Client: My target is a PadR N-terminal domain-containing transcription regulator from Actinomycetes: MALTPLGVTILGLLCERTMHPYEMYQLADARRGRVVKIRPGSLYHTVSRLEGEGLVRTTGTDRAGNRPERTMYEVTDAGREALVHRVSDMLATPVPEYPQFPLALAEAHNVDAHTVVELLRERLDHLAREIDELDTAAALACSTEIPRIFLLGNEYLVTVARAEREWLRALVADIDSGALPWLSPELVERLTHSRRIPSGSAKD

My starting binder is: GSLRERMRRLFLYVMDIVSSIEGGDRLLEQMQEEFREIMEIDDPEEMIRQFLEMAYRGVSKPFDDERDVEDFLAFLRDRLEED

In silico complex, binder last:
Amino acid sequence: MALTPLGVTILGLLCERTMHPYEMYQLADARRGRVVKIRPGSLYHTVSRLEGEGLVRTTGTDRAGNRPERTMYEVTDAGREALVHRVSDMLATPVPEYPQFPLALAEAHNVDAHTVVELLRERLDHLAREIDELDTAAALACSTEIPRIFLLGNEYLVTVARAEREWLRALVADIDSGALPWLSPELVERLTHSRRIPSGSAKD
Amino acid sequence: GSLRERMRRLFLYVMDIVSSIEGGDRLLEQMQEEFREIMEIDDPEEMIRQFLEMAYRGVSKPFDDERDVEDFLAFLRDRLEED
Repeated sequence: MALTPLGVTILGLLCERTMHPYEMYQLADARRGRVVKIRPGSLYHTVSRLEGEGLVRTTGTDRAGNRPERTMYEVTDAGREALVHRVSDMLATPVPEYPQFPLALAEAHNVDAHTVVELLRERLDHLAREIDELDTAAALACSTEIPRIFLLGNEYLVTVARAEREWLRALVADIDSGALPWLSPELVERLTHSRRIPSGSAKD
Repeated sequence: GSLRERMRRLFLYVMDIVSSIEGGDRLLEQMQEEFREIMEIDDPEEMIRQFLEMAYRGVSKPFDDERDVEDFLAFLRDRLEED
């Protein structure tokens, strides 16, 4: 069975140290919540599945002070191998993800220009908050001297988000200024006229 | 293994979650006593019902979204009803 994104996340956490499952949930949600959907039941099911496949195992229980015992997990050698194999495949082999936004852009001509600009500005507000959150995370990592090799996913996300922001800003400006003419009866007529190439049709 | 063995293991997950909140030590003590009483129940369906009710009370605060609470309880139920 191929490792799920949550399975990769859990194995990656356990390669750092042993953990109990709630700690895995908290760290997975905090660190990977932007790229993996983290629900508590899914995490606990995934831990059980990884254990049943021999990729993780319990190390016993841990007791601190008056607290009851807690189950600690560690990654196995098989788990390390599965993680390396799955990450290697994900790095090398693109998988179509089919994001909705490019489709919305491809069909945006069905919406009037003023509305498109307003909607894209709304999206730019969401994107600004995302960039701010990623910048805040990067600043915290810098202040705590976390090596860059552990931040490559964050670096990618913010780089893409900034590129998207700049592209969207330019698009909005082009629509607003008229540099990008929007769909109009005149444009439709021009496109219909320029695309009439029926000279070879036997039926006409 | 047996239902009681599975329930003991699941109880550790619940206690782990509860220990993460402020003031959880007192709740943990109450839940350990309640768990001992639950383990004495003869009817498996009643034992499971009371365990899930105890778990709900314990995890409802650490999970601040009712959907996450229900998702976790569904996990517990699945594990307890699995033969």

How does it sit?

Consultant: All the structures and shifts in binding here come from computation, not experiment. On the binder's first helix, Tyr13 lies against target Pro21 and Tyr44 and hydrogen-bonds to Tyr73. The binder's Asp16 and Ser19 bond to target His20 and Arg67, while its Ile17 and Ser20 meet target Tyr22.

Binder Phe63, in a loop, and Phe72 and Phe75, on the fourth helix, cover target Tyr22, Tyr25, Pro40, Tyr44 and His45. Binder Asp68 forms a salt bridge with target Arg39, and binder Asp71 bonds to the backbone of target Gly41.

Client: What happens with Leu28 to Ala, Gln32 to Asn, Phe63 to Tyr and Arg79 to Val?

Consultant: Predicted affinity is essentially unchanged, so the start remains the parent sequence. Tyr63 covers target Tyr22, Tyr25 and Pro40 as Phe did, suggesting that either ring serves. The other three positions hardly reach the target before or after.

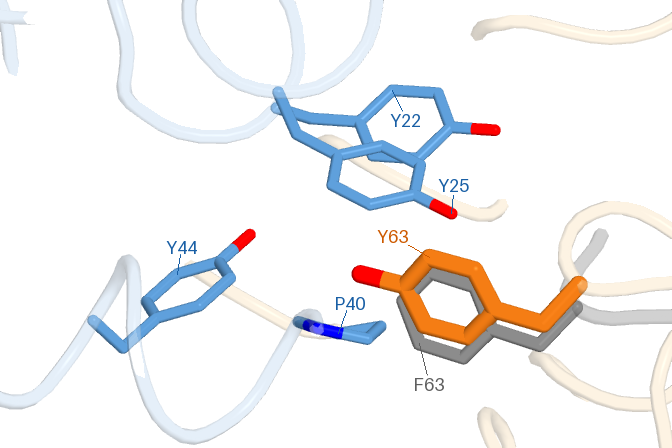
Phe63 to Tyr beside target Tyr22, Tyr25, Pro40 and Tyr44, with the old side chain gray, the new one orange and target residues blue. Here and below, any dashes link polar atoms that lie close in one sampled model; the text goes by what most predictions agree on, which may be fewer bonds.

Client: And Tyr13 to Leu, Arg67 to Val, Asp68 to Gly and Phe72 to Tyr?

Consultant: This variant is predicted to impair binding and is dropped. Leu13 keeps target Tyr44 but loses Pro21 and the bond to Tyr73. Val67 removes a positive charge near target Arg39, but Gly68 gives up the salt bridge there. Tyr72 keeps the old ring's contacts. The losses may outweigh the relieved repulsion.

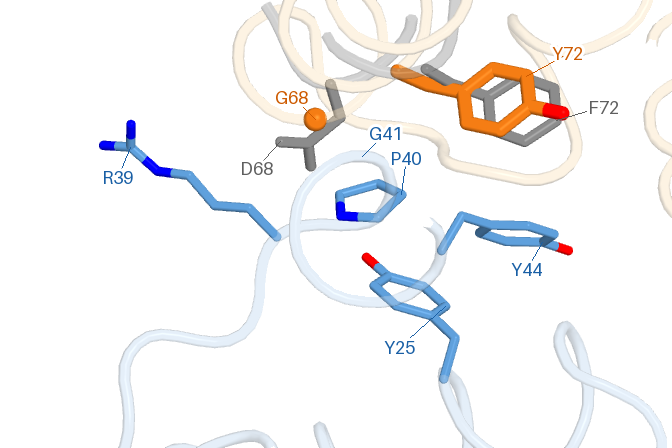
Phe72 to Tyr and Asp68 to Gly near target Arg39, Pro40 and Tyr44.

Client: What about Arg9 to Ser, Asp25 to Gln, Leu28 to Gln and Gln32 to Arg?

Consultant: Predicted affinity increases, and this becomes the parent sequence. Position 9 is on the first helix and the others on the second. None holds a consistent contact with the target before or after, so the contacts leave the gain unexplained.

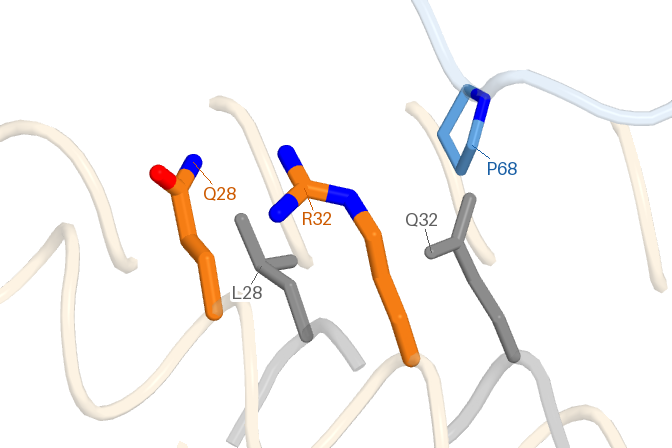
Gln32 to Arg and Leu28 to Gln with target Pro68.

Client: Tyr13 to Met with Asp71 to Met?

Consultant: Predicted affinity decreases sharply, and the parent sequence stays. The variant has no reliable placement on the target. Methionine offers neither Tyr13's ring and hydroxyl nor Asp71's carboxylate for bonding to the target backbone, so either change could be responsible.

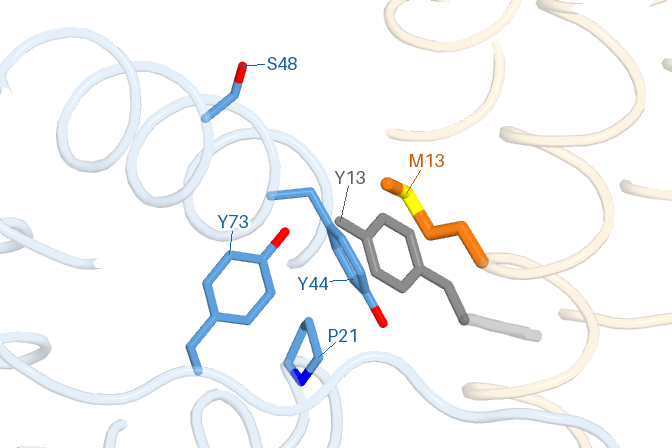
Tyr13 to Met among target Pro21, Tyr44, Ser48 and Tyr73.

Client: How about Tyr13 to Asn and Arg67 to Tyr?

Consultant: The pair is predicted to impair binding severely and is discarded. Asn13 retains only target Tyr44, and Tyr67 finds no lasting partner. The binder shifts, taking its Ser20 and Phe63 off target Tyr22. A small polar residue probably replaces the ring at 13 poorly.

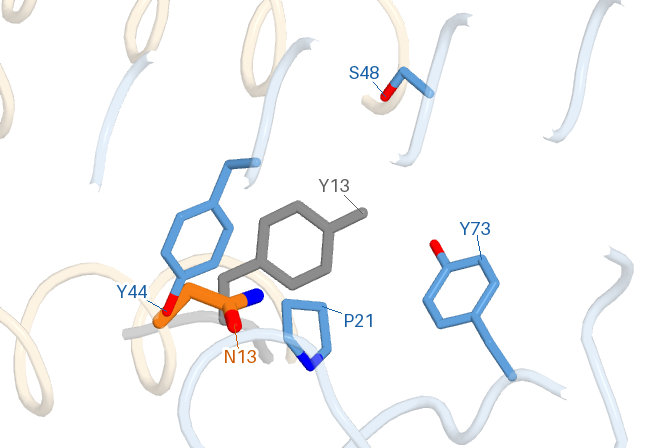
Tyr13 to Asn with target Pro21, Tyr44 and Tyr73.

Client: Suppose I combine Asp16 to Gly, Ile17 to Leu, Arg32 to Asn and Asp78 to Thr?

Consultant: Predicted affinity decreases steeply, so none is kept. In the parent sequence, Asp16 touches target His20 and forms a salt bridge with Arg70, Ile17 meets target Tyr22, and Asp78 meets target His45. The variant's position is too uncertain to read contacts from. Glycine removes that salt bridge and may loosen the helix, but it is only one suspect.

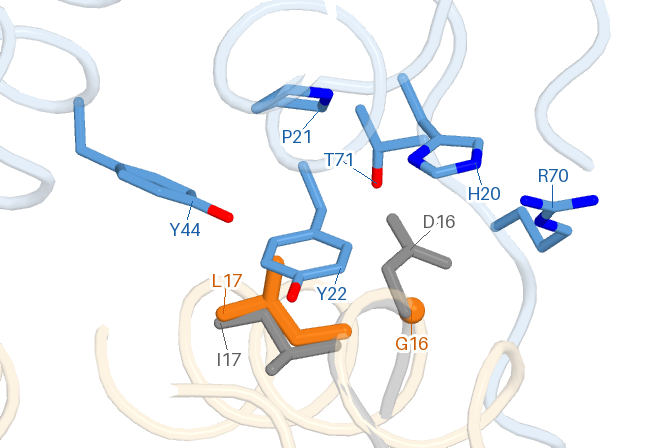
Asp16 to Gly and Ile17 to Leu, overlaid on the earlier pose near target His20, Tyr22 and Arg70.

Client: What do Leu12 to Arg and Arg79 to Met do?

Consultant: They are predicted to improve binding, and both enter the parent sequence. Leu12, on the first helix, lay against target Pro68 and Glu69, whereas Arg12 just grazes Thr71. Position 79, on the fourth helix, brushes target Ser48 either way.

Binder Asp16 leaves target Arg70, bonds to His20 and Tyr44 and rests against Pro21, while binder Tyr13 loses target Pro21 and Tyr73. The gain may come from this reseating.

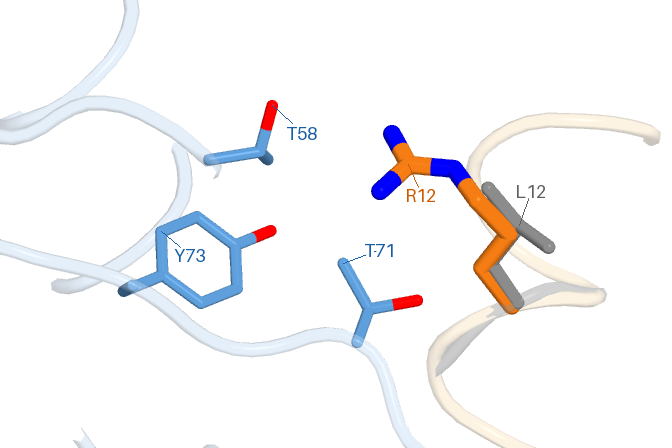
Leu12 to Arg near target Thr58, Thr71 and Tyr73, with the old binder overlaid on the new pose.

Client: And Asp16 to Glu with Asp71 to Val?

Consultant: A large decrease in predicted affinity rules this out, and no dependable arrangement emerges. Asp16 was bonded to target His20, Tyr44 and the Tyr22 backbone, where glutamate may be too long. Valine's side chain cannot supply Asp71's bond to target Gly41.

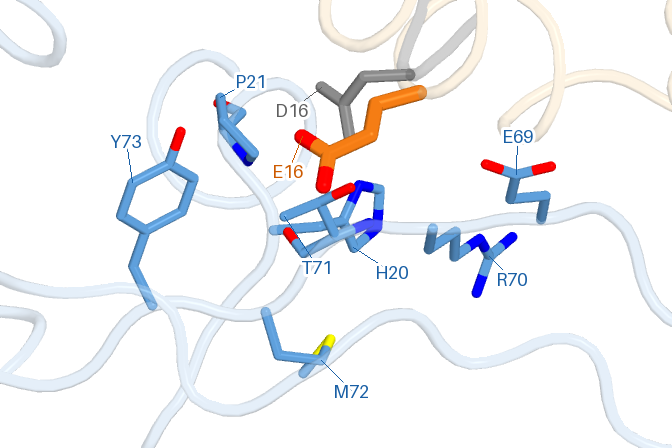
Asp16 to Glu, overlaid on the earlier pose near target His20, Pro21 and Arg70.

Client: What about Tyr13 to Ala, Ser20 to Gly, Gln25 to Glu and Arg32 to Glu?

Consultant: These are predicted to impair binding greatly and are left behind. In the current parent sequence, the second helix engages a target loop: Gln25 bonds to the Gly65 backbone and lies along Asn66 to Pro68, and Arg32 forms a salt bridge with Glu69. Binder Glu25 loses those contacts, and Glu32 puts a negative charge beside target Glu69, probably repelling it. Ala13 and Gly20 also give up target Ser48 and Tyr22, respectively.

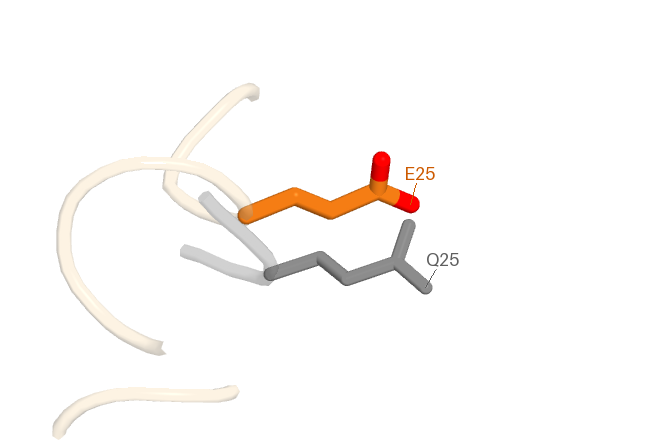
Gln25 to Glu, with the old binder overlaid on the new pose and no target residue near enough to draw.

Client: And Ser20 to Gly with Arg32 to Gln?

Consultant: Predicted affinity decreases, so the parent sequence stands. Gly20 leaves target Tyr22, and neutral Gln32 loses the salt bridge to target Glu69. Binder Asp16 also sheds its bonds to target His20 and Tyr22, and Tyr13's regained bond to target Tyr73 apparently fails to compensate.

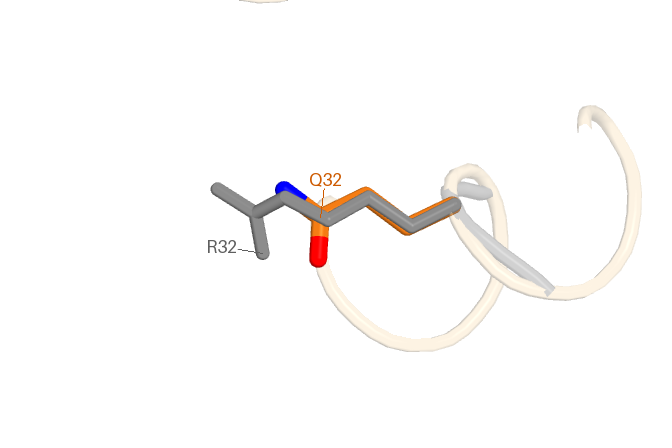
Arg32 to Gln, with the old binder overlaid on the new pose and no target residue within drawing range.

Client: Ile17 to Leu with Gln28 to His?

Consultant: Predicted affinity decreases markedly, and neither is retained. Leu17 still touches target Tyr22 and Tyr44. His28 keeps target Pro68 but loses Gln28's backbone bond to Glu69, and binder Gln25 slips off target Asn66 and Arg67. A looser hold on that loop is plausible, though leucine's different branching could also matter.

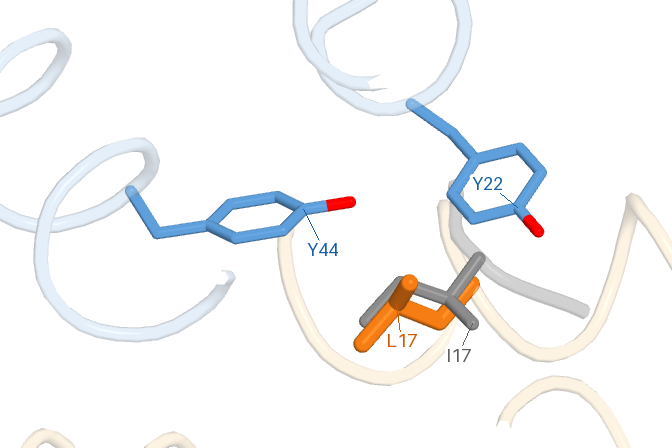
Ile17 to Leu beside target Tyr22 and Tyr44.

Client: How do Ser9 to Arg and Ile17 to Val fare?

Consultant: Together they are predicted to improve binding, giving a new parent sequence. Arg9 restores the starting residue and, like serine, stays clear of the target. Val17 keeps target Tyr22 and Tyr44. Being smaller but branched like isoleucine, it may fit more comfortably, though the contacts cannot show which change helps.

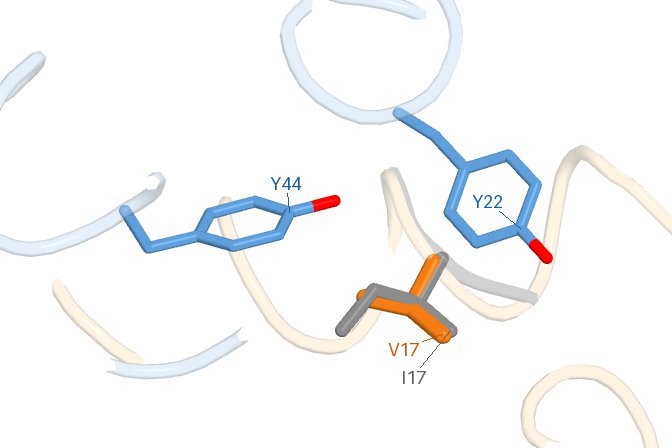
Ile17 to Val beside target Tyr22 and Tyr44.

Client: What about Tyr13 to Phe, Ser19 to Asn, Gln25 to Asp and Gln28 to Ile?

Consultant: The set is predicted to impair binding and is not adopted. Phe13 keeps target Tyr44 and trades Ser48 for Pro21. Asn19 loses serine's side-chain bond to target Arg70. Asp25 gains a salt bridge to target Arg67, but the glutamines' backbone bonds to target Gly65 and Glu69 disappear, as does binder Arg32's salt bridge. One new charge pair seems insufficient to replace that network.

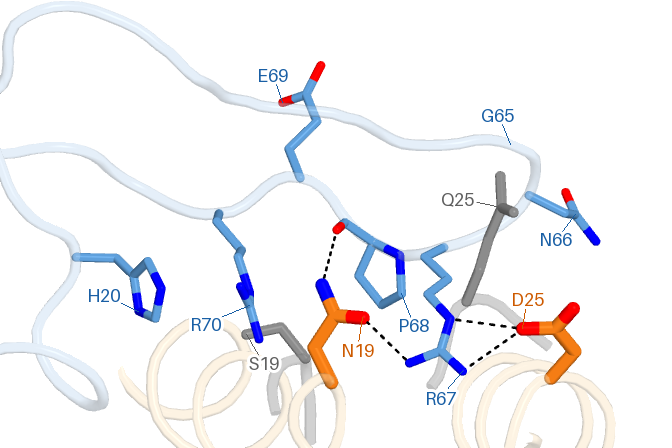
Ser19 to Asn and Gln25 to Asp along target Gly65 to Arg70.

Client: And Ser19 to Asn with Arg32 to Tyr?

Consultant: Predicted affinity decreases heavily, leaving the parent sequence in place. Asn19 again holds target Arg70 without the side-chain bond. Uncharged Tyr32 only skims target Arg67 and Glu69, and binder Gln25 loses part of the loop, suggesting that the salt bridge helps seat the second helix.

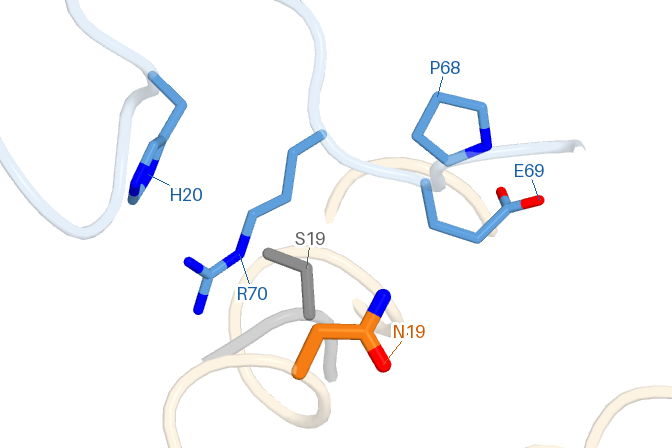
Ser19 to Asn near target His20, Glu69 and Arg70.

Client: What if I change Asp16 to Glu and Asp71 to Glu?

Consultant: That is predicted to impair binding drastically, so both aspartates stay. No trustworthy placement is found. Both charges are preserved, which suggests that length matters at one or both sites: an extra carbon could misalign the bonds around target His20 or Gly41.

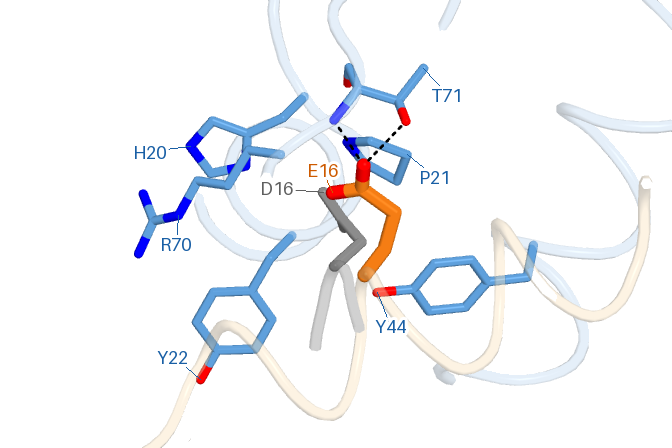
Asp16 to Glu, surrounded by target His20, Pro21, Tyr22 and Tyr44.

Client: And Tyr13 to Arg with Arg32 to Met?

Consultant: Predicted affinity decreases substantially, and the variant is set aside. Arg13 touches target Tyr44 and bonds to Tyr73 in place of meeting Ser48, but binder Asp16 loses target Pro21 and Tyr44. Met32 forfeits the salt bridge to target Glu69. Either disruption could account for the drop.

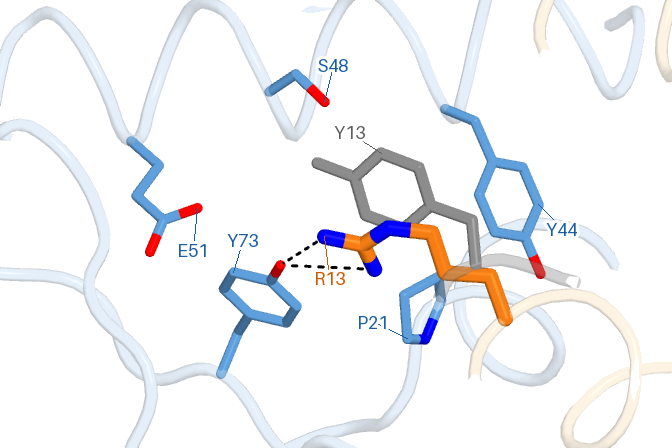
Tyr13 to Arg near target Tyr44, Ser48 and Tyr73.

Client: Which design is best overall?

Consultant: The one carrying Arg12, Val17, Gln25, Gln28, Arg32 and Met79. Its predicted affinity is far above the start's, and its interface is confidently modelled: GSLRERMRRLFRYVMDVVSSIEGGQRLQEQMREEFREIMEIDDPEEMIRQFLEMAYRGVSKPFDDERDVEDFLAFLRDMLEED

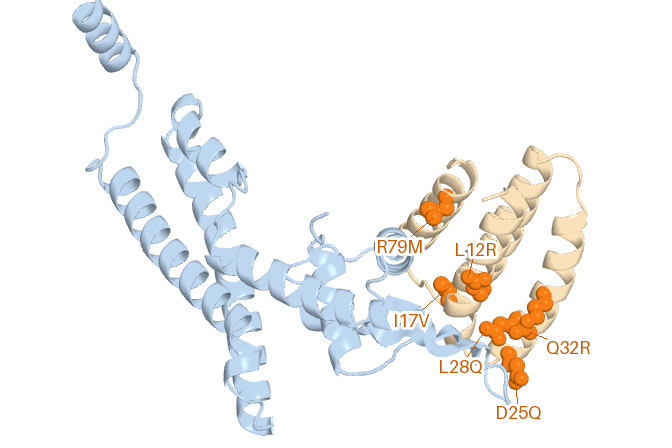
The final complex, with the target pale blue, the binder pale orange and side chains that differ from the start as orange spheres.

Client: So what does this target want from a binder?

Consultant: The predictions favor nonpolar cover for target Tyr22, Pro40 and Tyr44, supplied by binder Tyr13, a compact Val17 and rings at 63, 72 and 75. They favor short aspartates at binder 16 and 71, bonding around target His20 and Gly41, with binder Ser19 on target Arg70 and Ser20 on target Tyr22. For the target loop from Gly65 to Glu69, they favor glutamines at binder 25 and 28 to bond to its backbone, and Arg32 to pair with Glu69.

They disfavor variants that replace Tyr13, lengthen or remove either aspartate, put leucine at 17 or glycine at 20, or lose the positive charge at 32. Every variant combines changes, so each single-position preference is an inference.